Mutations in a minibinder designed against a bacterial pyrophosphokinase

The target was 2-amino-4-hydroxy-6-hydroxymethyldihydropteridine pyrophosphokinase from a Saprospiraceae bacterium.

Target sequence: MEKVVLHLGSNKADRVAFLNRAIELIKQHIGSVVRKSMLYETEPWGVKDQQDFINMTVIIETRLSPEQIINKTKEIEEIIGRDKTAKWGPRNIDIDILLVGKKQVKLTDLIIPHPKIAERNFVLIPLMELLPDLVMPGFDLSVEELYDQCKDDCEVRIYESE

Starting binder, the initial reference: QSFRDFFRAFGLDDDDDDEYDLKSARNIILILKKQMKKYGRKKYKEQFDNAMDYLSEHSPSARRLVKEERKEERR

The two are predicted to dock like this:
């Protein structure tokens, strides 16, 4: 059993419903969900045609290999994202693999830890909620320290549905 | 899960993950403190104060944390 950290995002229609759908498919096809972060939303900054993303991080346990995990997350994205009107539009769901235990993986279409994991507030903040003290493979700093030095200006807030 | 629902349910749920609940609360408070420091927005202070009130009312184990956090915020 490996602990796997996934990042989920949706910016289309009922964003929370798509996130919940993705979690149910993850449970059915990948592994058990051990922990979930709160939901986080980016502050709108001028894009009138799109909703802001709602993002969350989940920790799962699975027996699948990293290659099997990426295959399954892409299948789940396809299942949820079958809105054929959206060649260039927002996707219904994005599922990114951040971490697979302590592994470092470098394949043509799969890099773990995720190559952008320390570049965006919307990734680091939910990860900091769950694992603030973690020092990821290939890093010298904890998740909290990576957030403190991150140059991303995007404001990320805890999502409140009412 | 909304912010209010999480803190309102703190200590009321018969969940075996009480240690994770306190750890999660501490980490959410950490995030709110960083957001207050960086942006200074009234909404983050309101969320912080609400979290402190909920923890004070429902978690004896969190009372030291609440006391220390309120002293630090006042500085």
């Amino acid at each position: 059993m490996e602990k796997v950290v996934l990042h989920l995002g949706s910016n289309k229609a009922d964003r929370v419903a798509f996130l919940n759908r993705a979690i149910e498919l993850i449970k059915q096809h990948i592994g058990s969900v051990v922990r979930k972060s709160m939901l986080y939303e980016t502050e709108p900054w001028g894009v009138k045609d799109q909703q802001d993303f709602i993002n969350m991080t989940v920790i799962i346990e699975t027996r699948l290999s990293p290659e099997q995990i990426i295959n399954k997350t892409k299948e789940i994205e396809e299942i949820i994202g079958r809105d054929k009107t959206a060649k260039w539009g927002p996707r219904n769901i994005d599922i990114d693999i951040l971490l697979v235990g302590k592994k470092q993986v470098k394949l043509t279409d799969l890099i773990i830890p995720h190559p952008k994991i320390a570049e965006r507030n919307f990734v680091l903040i939910p990860l900091m909620e769950l694992l603030p003290d973690l020092v990821m493979p290939g890093f010298d700093l904890s998740v909290e320290e990576l957030y403190d030095q991150c140059k991303d200006d995007c404001e990320v807030r805890i999502y409140e549905s009412e | 899960q909304s912010f209010r629902d999480f803190f309102r349910a703190f200590g009321l749920d018969d969940d075996d993950d009480d240690e994770y609940d306190l750890k999660s609360a501490r980490n959410i408070i950490l995030i709110l403190k960083k957001q207050m420091k960086k942006y200074g927005r009234k909404k983050y202070k309101e969320q912080f104060d609400n979290a402190m009130d909920y923890l004070s009312e429902h978690s004896p184990s969190a009372r030291r944390l609440v006391k220390e956090e309120r002293k630090e915020e006042r500085r």

All structures and effects described here were predicted by computation and assessed at the interface, not measured.

The binder variant Y20H+Q35N+K38A+Y39H was predicted to be strongly deleterious. Gln35, in the binder's second helix, had hydrogen-bonded to both Tyr147 and the Val156 backbone of the target, whereas the shorter asparagine kept only the backbone bond. His20 lost the tyrosine's packing against target Arg35, although His39 still lay against target Glu155. The binder also shifted, and its Asn27 came away from target Glu129 and Pro132.

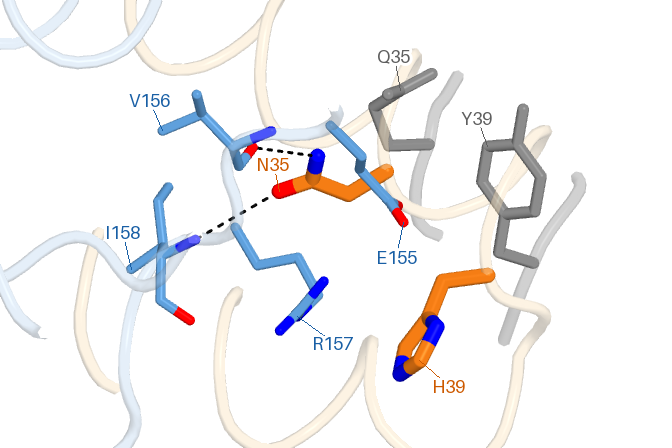
Q35N and Y39H near target Glu155, Val156 and Arg157, with the old binder overlaid on the new pose, old side chains in gray, new ones in orange and target residues in blue. Only one of the repeated predictions is pictured each time, with dashes for its possible hydrogen bonds; the text follows the consensus of the predictions, so the two can differ.

R4Q+Y20E+K23Y+Y39Q was predicted to be roughly neutral, and the reference was retained. The mutations removed the salt bridge from binder Arg4 to target Glu160 and the packing of Tyr20 on target Arg35. In a shifted pose, Gln39 traded packing on target Glu155 for hydrogen bonds to the backbone of Asp153 and Cys154, and binder Lys38 engaged target Tyr147 and Cys150. These gains may have offset the losses.

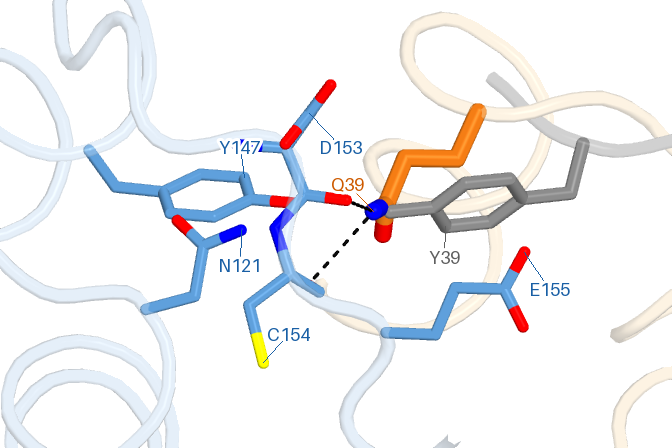
Y39Q beside target Asp153, Cys154 and Glu155.

Q1W+F3S+L30F+R41Y came out behind in the prediction. Phe3, in the binder's N-terminal loop, had rested on target Ile158 and Glu160, a surface that a small polar serine is ill suited to cover. The binder moved, with Trp1 settling against target Lys102. In the third helix, Tyr41 lost the arginine's salt bridge to target Glu155, while Phe30 simply preserved the leucine's contact with target Glu144.

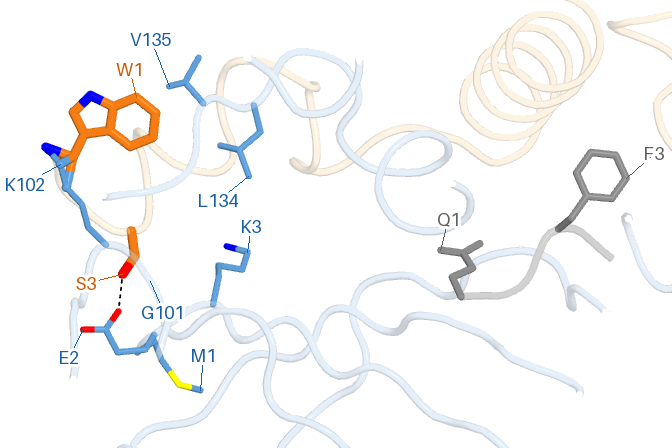
F3S and Q1W near target Lys3, Lys102 and Leu134, with the old binder overlaid on the new pose.

The calculation strongly disfavored S2M+K34T+Q47Y, for which no reliable binding arrangement emerged. In the reference, binder Lys34 lay along target Met128 and Tyr147 and formed salt bridges with Glu144 and Asp148. Threonine has neither the reach nor the charge for this. Binder Gln47 had also hydrogen-bonded to target Glu160, so the damage could not be assigned to position 34 alone.

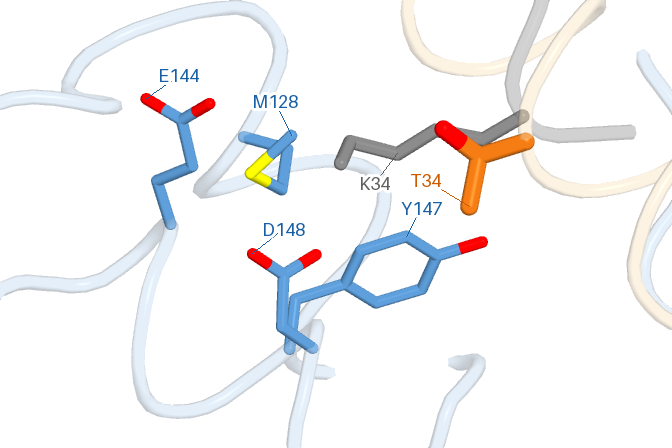
K34T with target Met128, Glu144, Tyr147 and Asp148.

Q1L+F3M+R4A+Q35R was predicted to weaken binding greatly. Arg35 of the binder kept a hydrogen bond to target Tyr147 and packed on Ile125, but bonded to the backbone at Cys154 instead of Val156, perhaps because of its extra length. The N-terminal mutations gave up the contacts with target Ile158 and Glu160, and binder Tyr39 and Tyr44 stopped packing on target Glu155 as the pose changed.

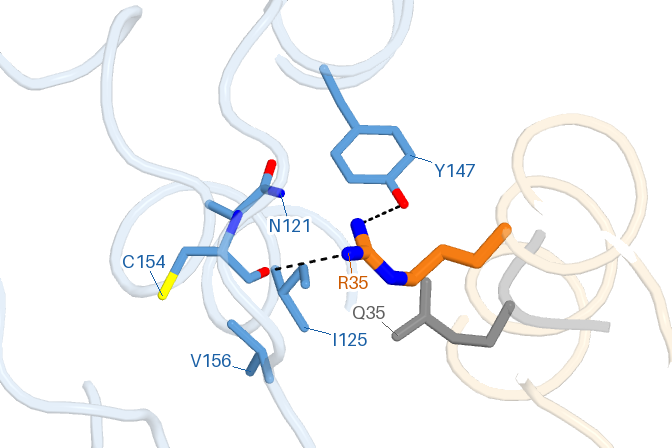
Q35R among target Ile125, Tyr147, Cys154 and Val156.

Q1F+R4D+Y39K+Q47W was disfavored by the calculation. Trp47 packed against target Arg157 but lacked the glutamine's hydrogen bond to Glu160. The charge reversal at binder position 4 replaced a salt bridge to target Glu160 with one to Lys102, and Lys39 left target Glu155 for the Asp153 backbone. The binder shifted, and its Lys34 lost contact with target Met128.

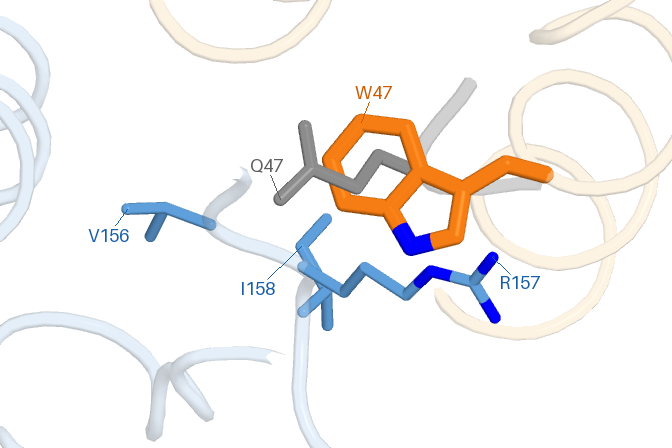
Q47W beside target Val156, Arg157 and Ile158, with the old binder overlaid on the new pose.

R4G+S24D+I31L+Y44W was predicted to be deleterious, despite a new salt bridge from Asp24 to target Arg35. Leu31 stayed on target Ile125 but exchanged Glu129 for Met128. Trp44 lost the tyrosine's hydrogen bond to target Glu155 and its packing on Arg157, and Gly4 made no lasting contact. In the altered pose, binder Gln35 also lost its bond to the target Val156 backbone.

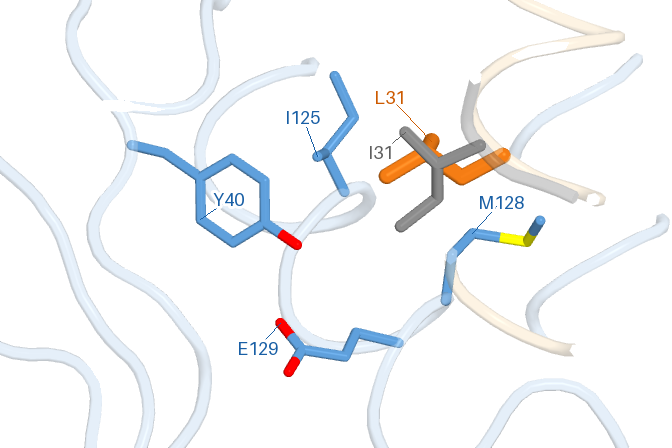
I31L facing target Ile125, Met128 and Glu129.

S24L+F48Y+A51V came out ahead in the prediction and became the reference. Ser24, in the binder's second helix, had only grazed target Arg35, whereas leucine packed against Glu129, whose aliphatic stem can accept a nonpolar neighbor. Val51 brushed target Ile158 and Tyr48 made no persistent contact. Binder Lys38 also gained backbone hydrogen bonds to target Tyr147 and Cys150. Leu24 was the most direct explanation, although it was not tested alone.

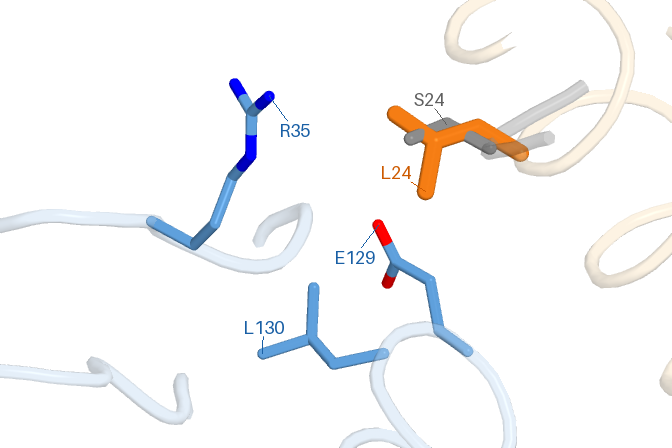
S24L near target Arg35, Glu129 and Leu130.

Against this new reference, Y20F+Y39N+Q47E was predicted to weaken binding. Phe20 still packed on target Arg35 but had no hydroxyl to bond with it. Binder Tyr39 had by now been hydrogen-bonding to target Asn121 and the Asp152 backbone, and asparagine reached neither. Glu47 kept a bond to the target Ile158 backbone but lost the one to Glu160, as expected when an amide becomes a like-charged carboxylate.

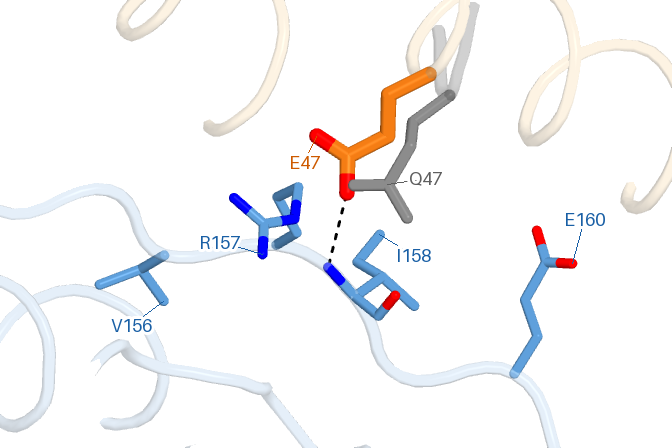
Q47E beside target Arg157, Ile158 and Glu160.

F3K+F6I+L30Y fell far behind in the prediction. Lys3 abandoned the phenylalanine's site on target Ile158 and Glu160, and Ile6, in the first helix, kept target Met38 but lost Ser37. Tyr30 gained packing on target Met128 and Tyr147 and a hydrogen bond to Asp148. Its ring may have displaced binder Lys34, which lost target Met128 and the Glu144 salt bridge as the pose shifted.

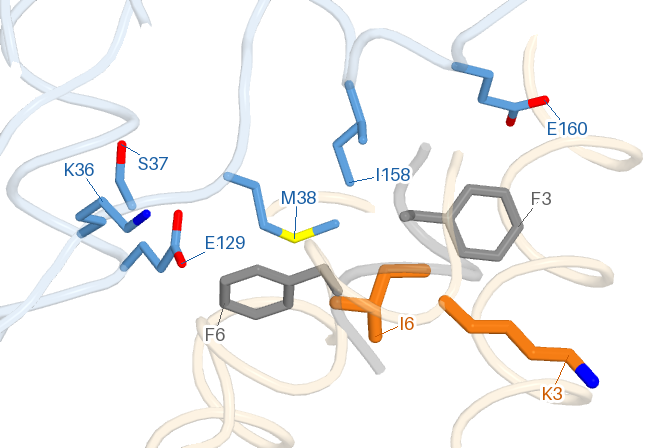
F6I and F3K near target Ser37, Met38, Ile158 and Glu160.

S2K+F10E+K23Y+H58L was predicted to be beneficial and was carried forward as the reference. Lys2 turned the serine's glancing contact with target Glu160 into a salt bridge, and Tyr23 packed on target Pro132, a natural partner for an aromatic ring, where lysine had made no stable contact. Glu10 touched the target only lightly, and Leu58 had no steady partner there. The pose shifted, restoring the bond from binder Gln35 to target Tyr147. K23Y had also appeared in a neutral variant, so its own share was uncertain.

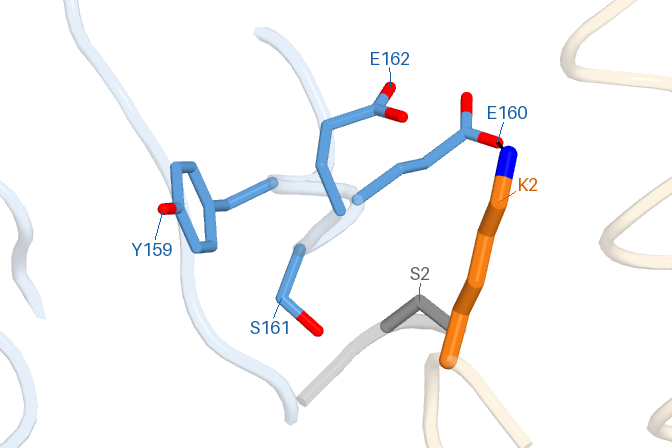
S2K beside target Tyr159, Glu160 and Ser161.

R4Q+Y20L+Y54F made little difference in the prediction and was not adopted. Leu20 lost both the hydrogen bond and the packing with target Arg35, while Gln4 and Phe54 made only marginal contacts. Binder Leu24 left target Glu129, and binder Ala9 gained target Val34. This again suggested that the tyrosine's contact with target Arg35 was dispensable.

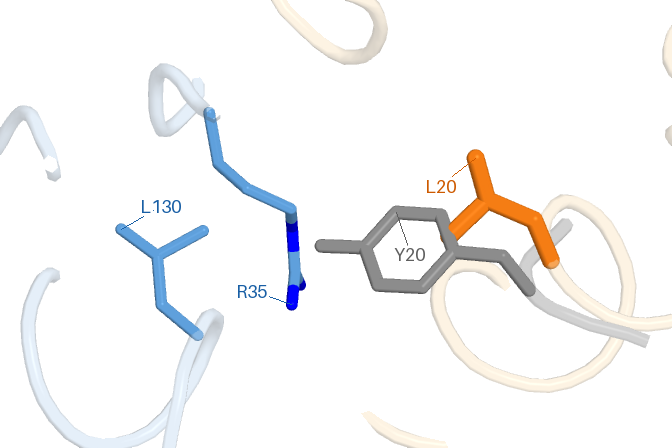
Y20L near target Arg35 and Leu130.

The calculation disfavored F3M+L30V+K34R. Arg34 preserved the salt bridges to target Glu144 and Asp148 but lost the lysine's packing on Met128 and Glu144, so charge alone may not have been enough here. The shorter Val30 scarcely reached target Glu144. Met3 moved to target Leu131 and Leu134, leaving the patch of Met38, Ile158 and Glu160 that phenylalanine had covered.

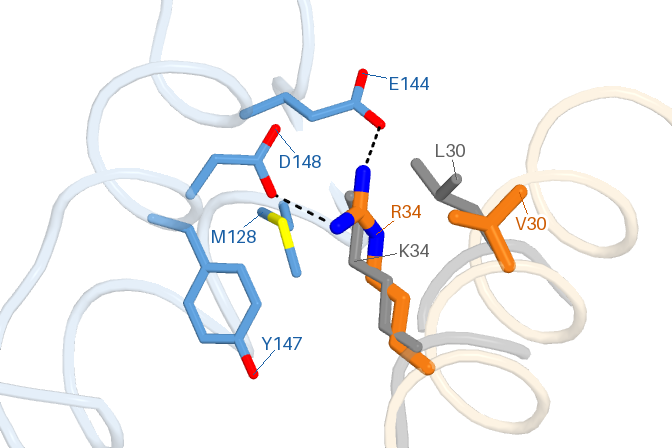
K34R and L30V facing target Met128, Glu144, Tyr147 and Asp148.

A9V+Y20I+N27Q was predicted to be highly deleterious. Gln27, longer by a methylene, still packed on target Glu129 and Pro132 but lost the asparagine's hydrogen bond to the Glu129 backbone. Ile20 lost target Arg35, a loss tolerated in other variants, and Val9 had no lasting contact. Binder Leu30 and Asn50 also parted from target Glu144 and Glu160, respectively. The missing backbone bond was a plausible contributor, but the contacts did not fully explain so large a drop.

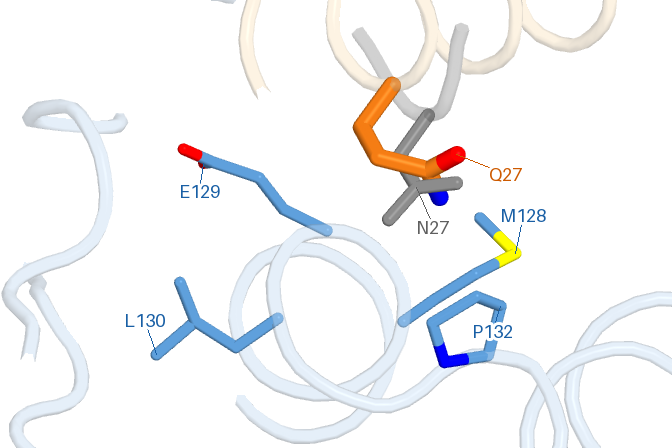
N27Q beside target Glu129 and Pro132.

Y20N+N27F+I31V+Q47R came out behind the reference in the calculation. Phe27 packed on target Ile125, Met128 and Glu129 but could not make the asparagine's backbone bond, while the smaller Val31 nearly withdrew from that same surface. Arg47 formed a salt bridge with target Glu155 in place of hydrogen bonds to Ile158 and Glu160. Asn20 lost target Arg35, and the pose changed.

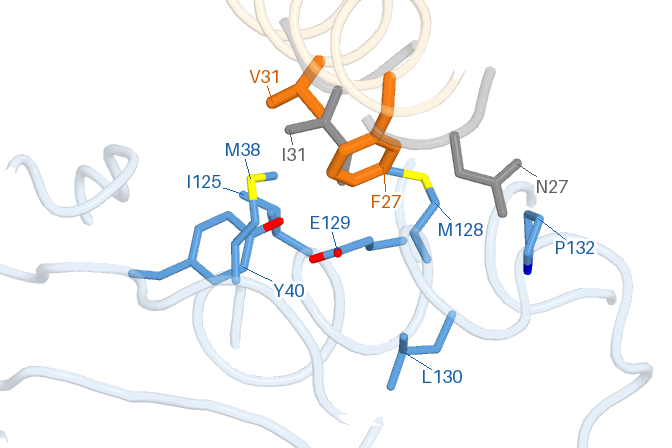
N27F and I31V against target Ile125, Met128 and Glu129.

F6Y+F7I+I28Y+Q35R was strongly disfavored by the calculation and yielded no dependable pose. In the reference, binder Phe6 packed on target Leu39, Phe7 on Met38, and Ile28 on Met38 and Glu129. Altering these together, with a bulky tyrosine at position 28, may have spoiled the nonpolar fit around target Met38. Q35R had also been part of an earlier, strongly deleterious variant.

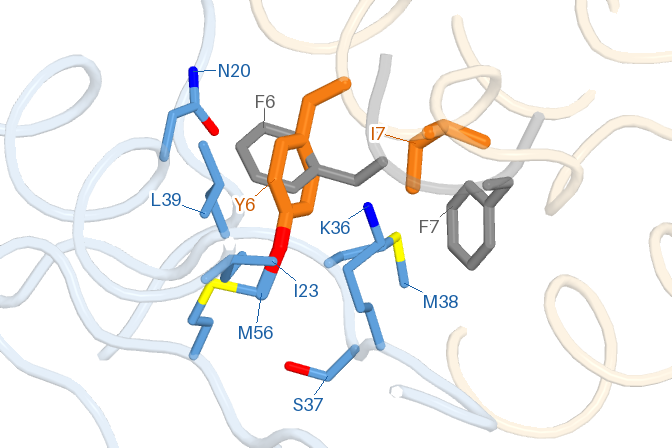
F6Y and F7I near target Ser37, Met38 and Leu39.

E10F+L24S+Y39G+Y48W was predicted to weaken binding. Returning binder position 24 to serine removed most of its contact with target Glu129, consistent with a useful role for leucine, and Gly39 had no side chain to lay on target Glu155. Phe10 found target Lys3 and Leu131, while Trp48 made no stable contact. As the binder shifted, its Leu32, Gln35 and Tyr44 lost interactions with target Ile158, Tyr147 and Glu155, respectively.

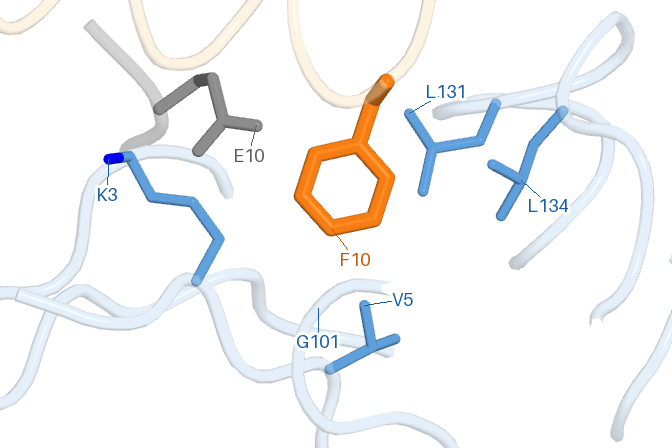
E10F near target Lys3 and Leu131, with the old binder overlaid on the new pose.

F6H+K38L+Q47V came out far behind in the prediction. The more polar His6 left target Leu39 and only skimmed Leu131 and Leu134. Val47, short and nonpolar, lost the hydrogen bonds to target Glu160 and the Ile158 backbone. Leu38 merely swapped one set of faint contacts for another. The pose moved, and binder Gln35 lost its bond to target Tyr147.

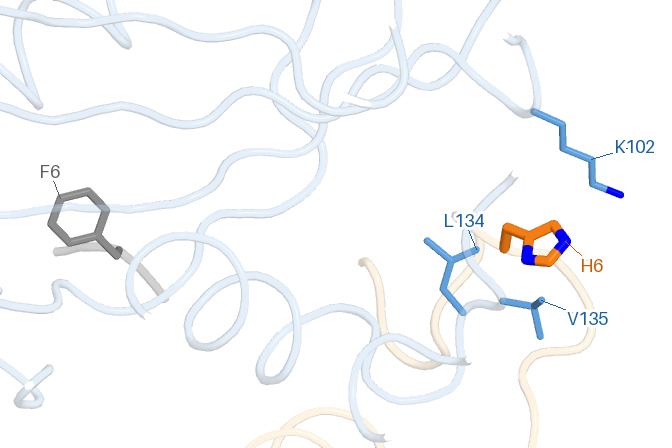
F6H near target Lys102, Leu134 and Val135, with the old binder overlaid on the new pose.

The best design therefore combined S24L+F48Y+A51V with S2K+F10E+K23Y+H58L. It came out far ahead of the starting binder in the prediction, with a confidently modelled interface.

Final binder: QKFRDFFRAEGLDDDDDDEYDLYLARNIILILKKQMKKYGRKKYKEQYDNVMDYLSELSPSARRLVKEERKEERR

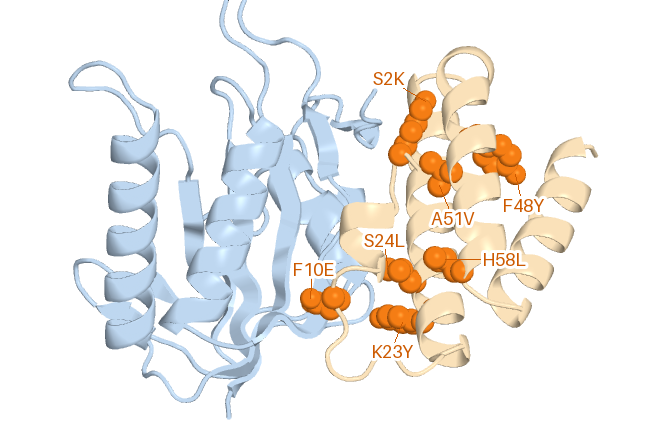
The final complex, with the target in pale blue, the binder in pale orange and side chains that differ from the start as orange spheres.

Because mutations were always combined, the preferences at individual positions remained inferences. The predictions favored a second helix that laid nonpolar side chains (Leu24, Ile28, Leu30, Ile31 and Leu32) across target Met38, Ile125, Met128, Ile158 and the stems of Glu129 and Glu144. On the same helix, they favored polar side chains of the right length: Asn27 for the target Glu129 backbone, Lys34 for target Glu144 and Asp148, and Gln35 for target Tyr147 and the Val156 backbone.

On either side of that helix, the predictions favored binder Phe3, Phe6 and Phe7 over target Met38, Leu39 and Ile158, the amide of Gln47 between target Glu160 and the Ile158 backbone, and Tyr44 against target Glu155. A lysine reaching target Glu160 from position 2 and a tyrosine on target Pro132 from position 23 accompanied a predicted gain, whereas binder positions 4, 20 and 39 could change with little net effect in some combinations. The changes to avoid, as judged by the calculation, were replacing the N-terminal phenylalanines, resizing the polar anchors even conservatively, and trading established contacts for new ones that pulled the binder out of place.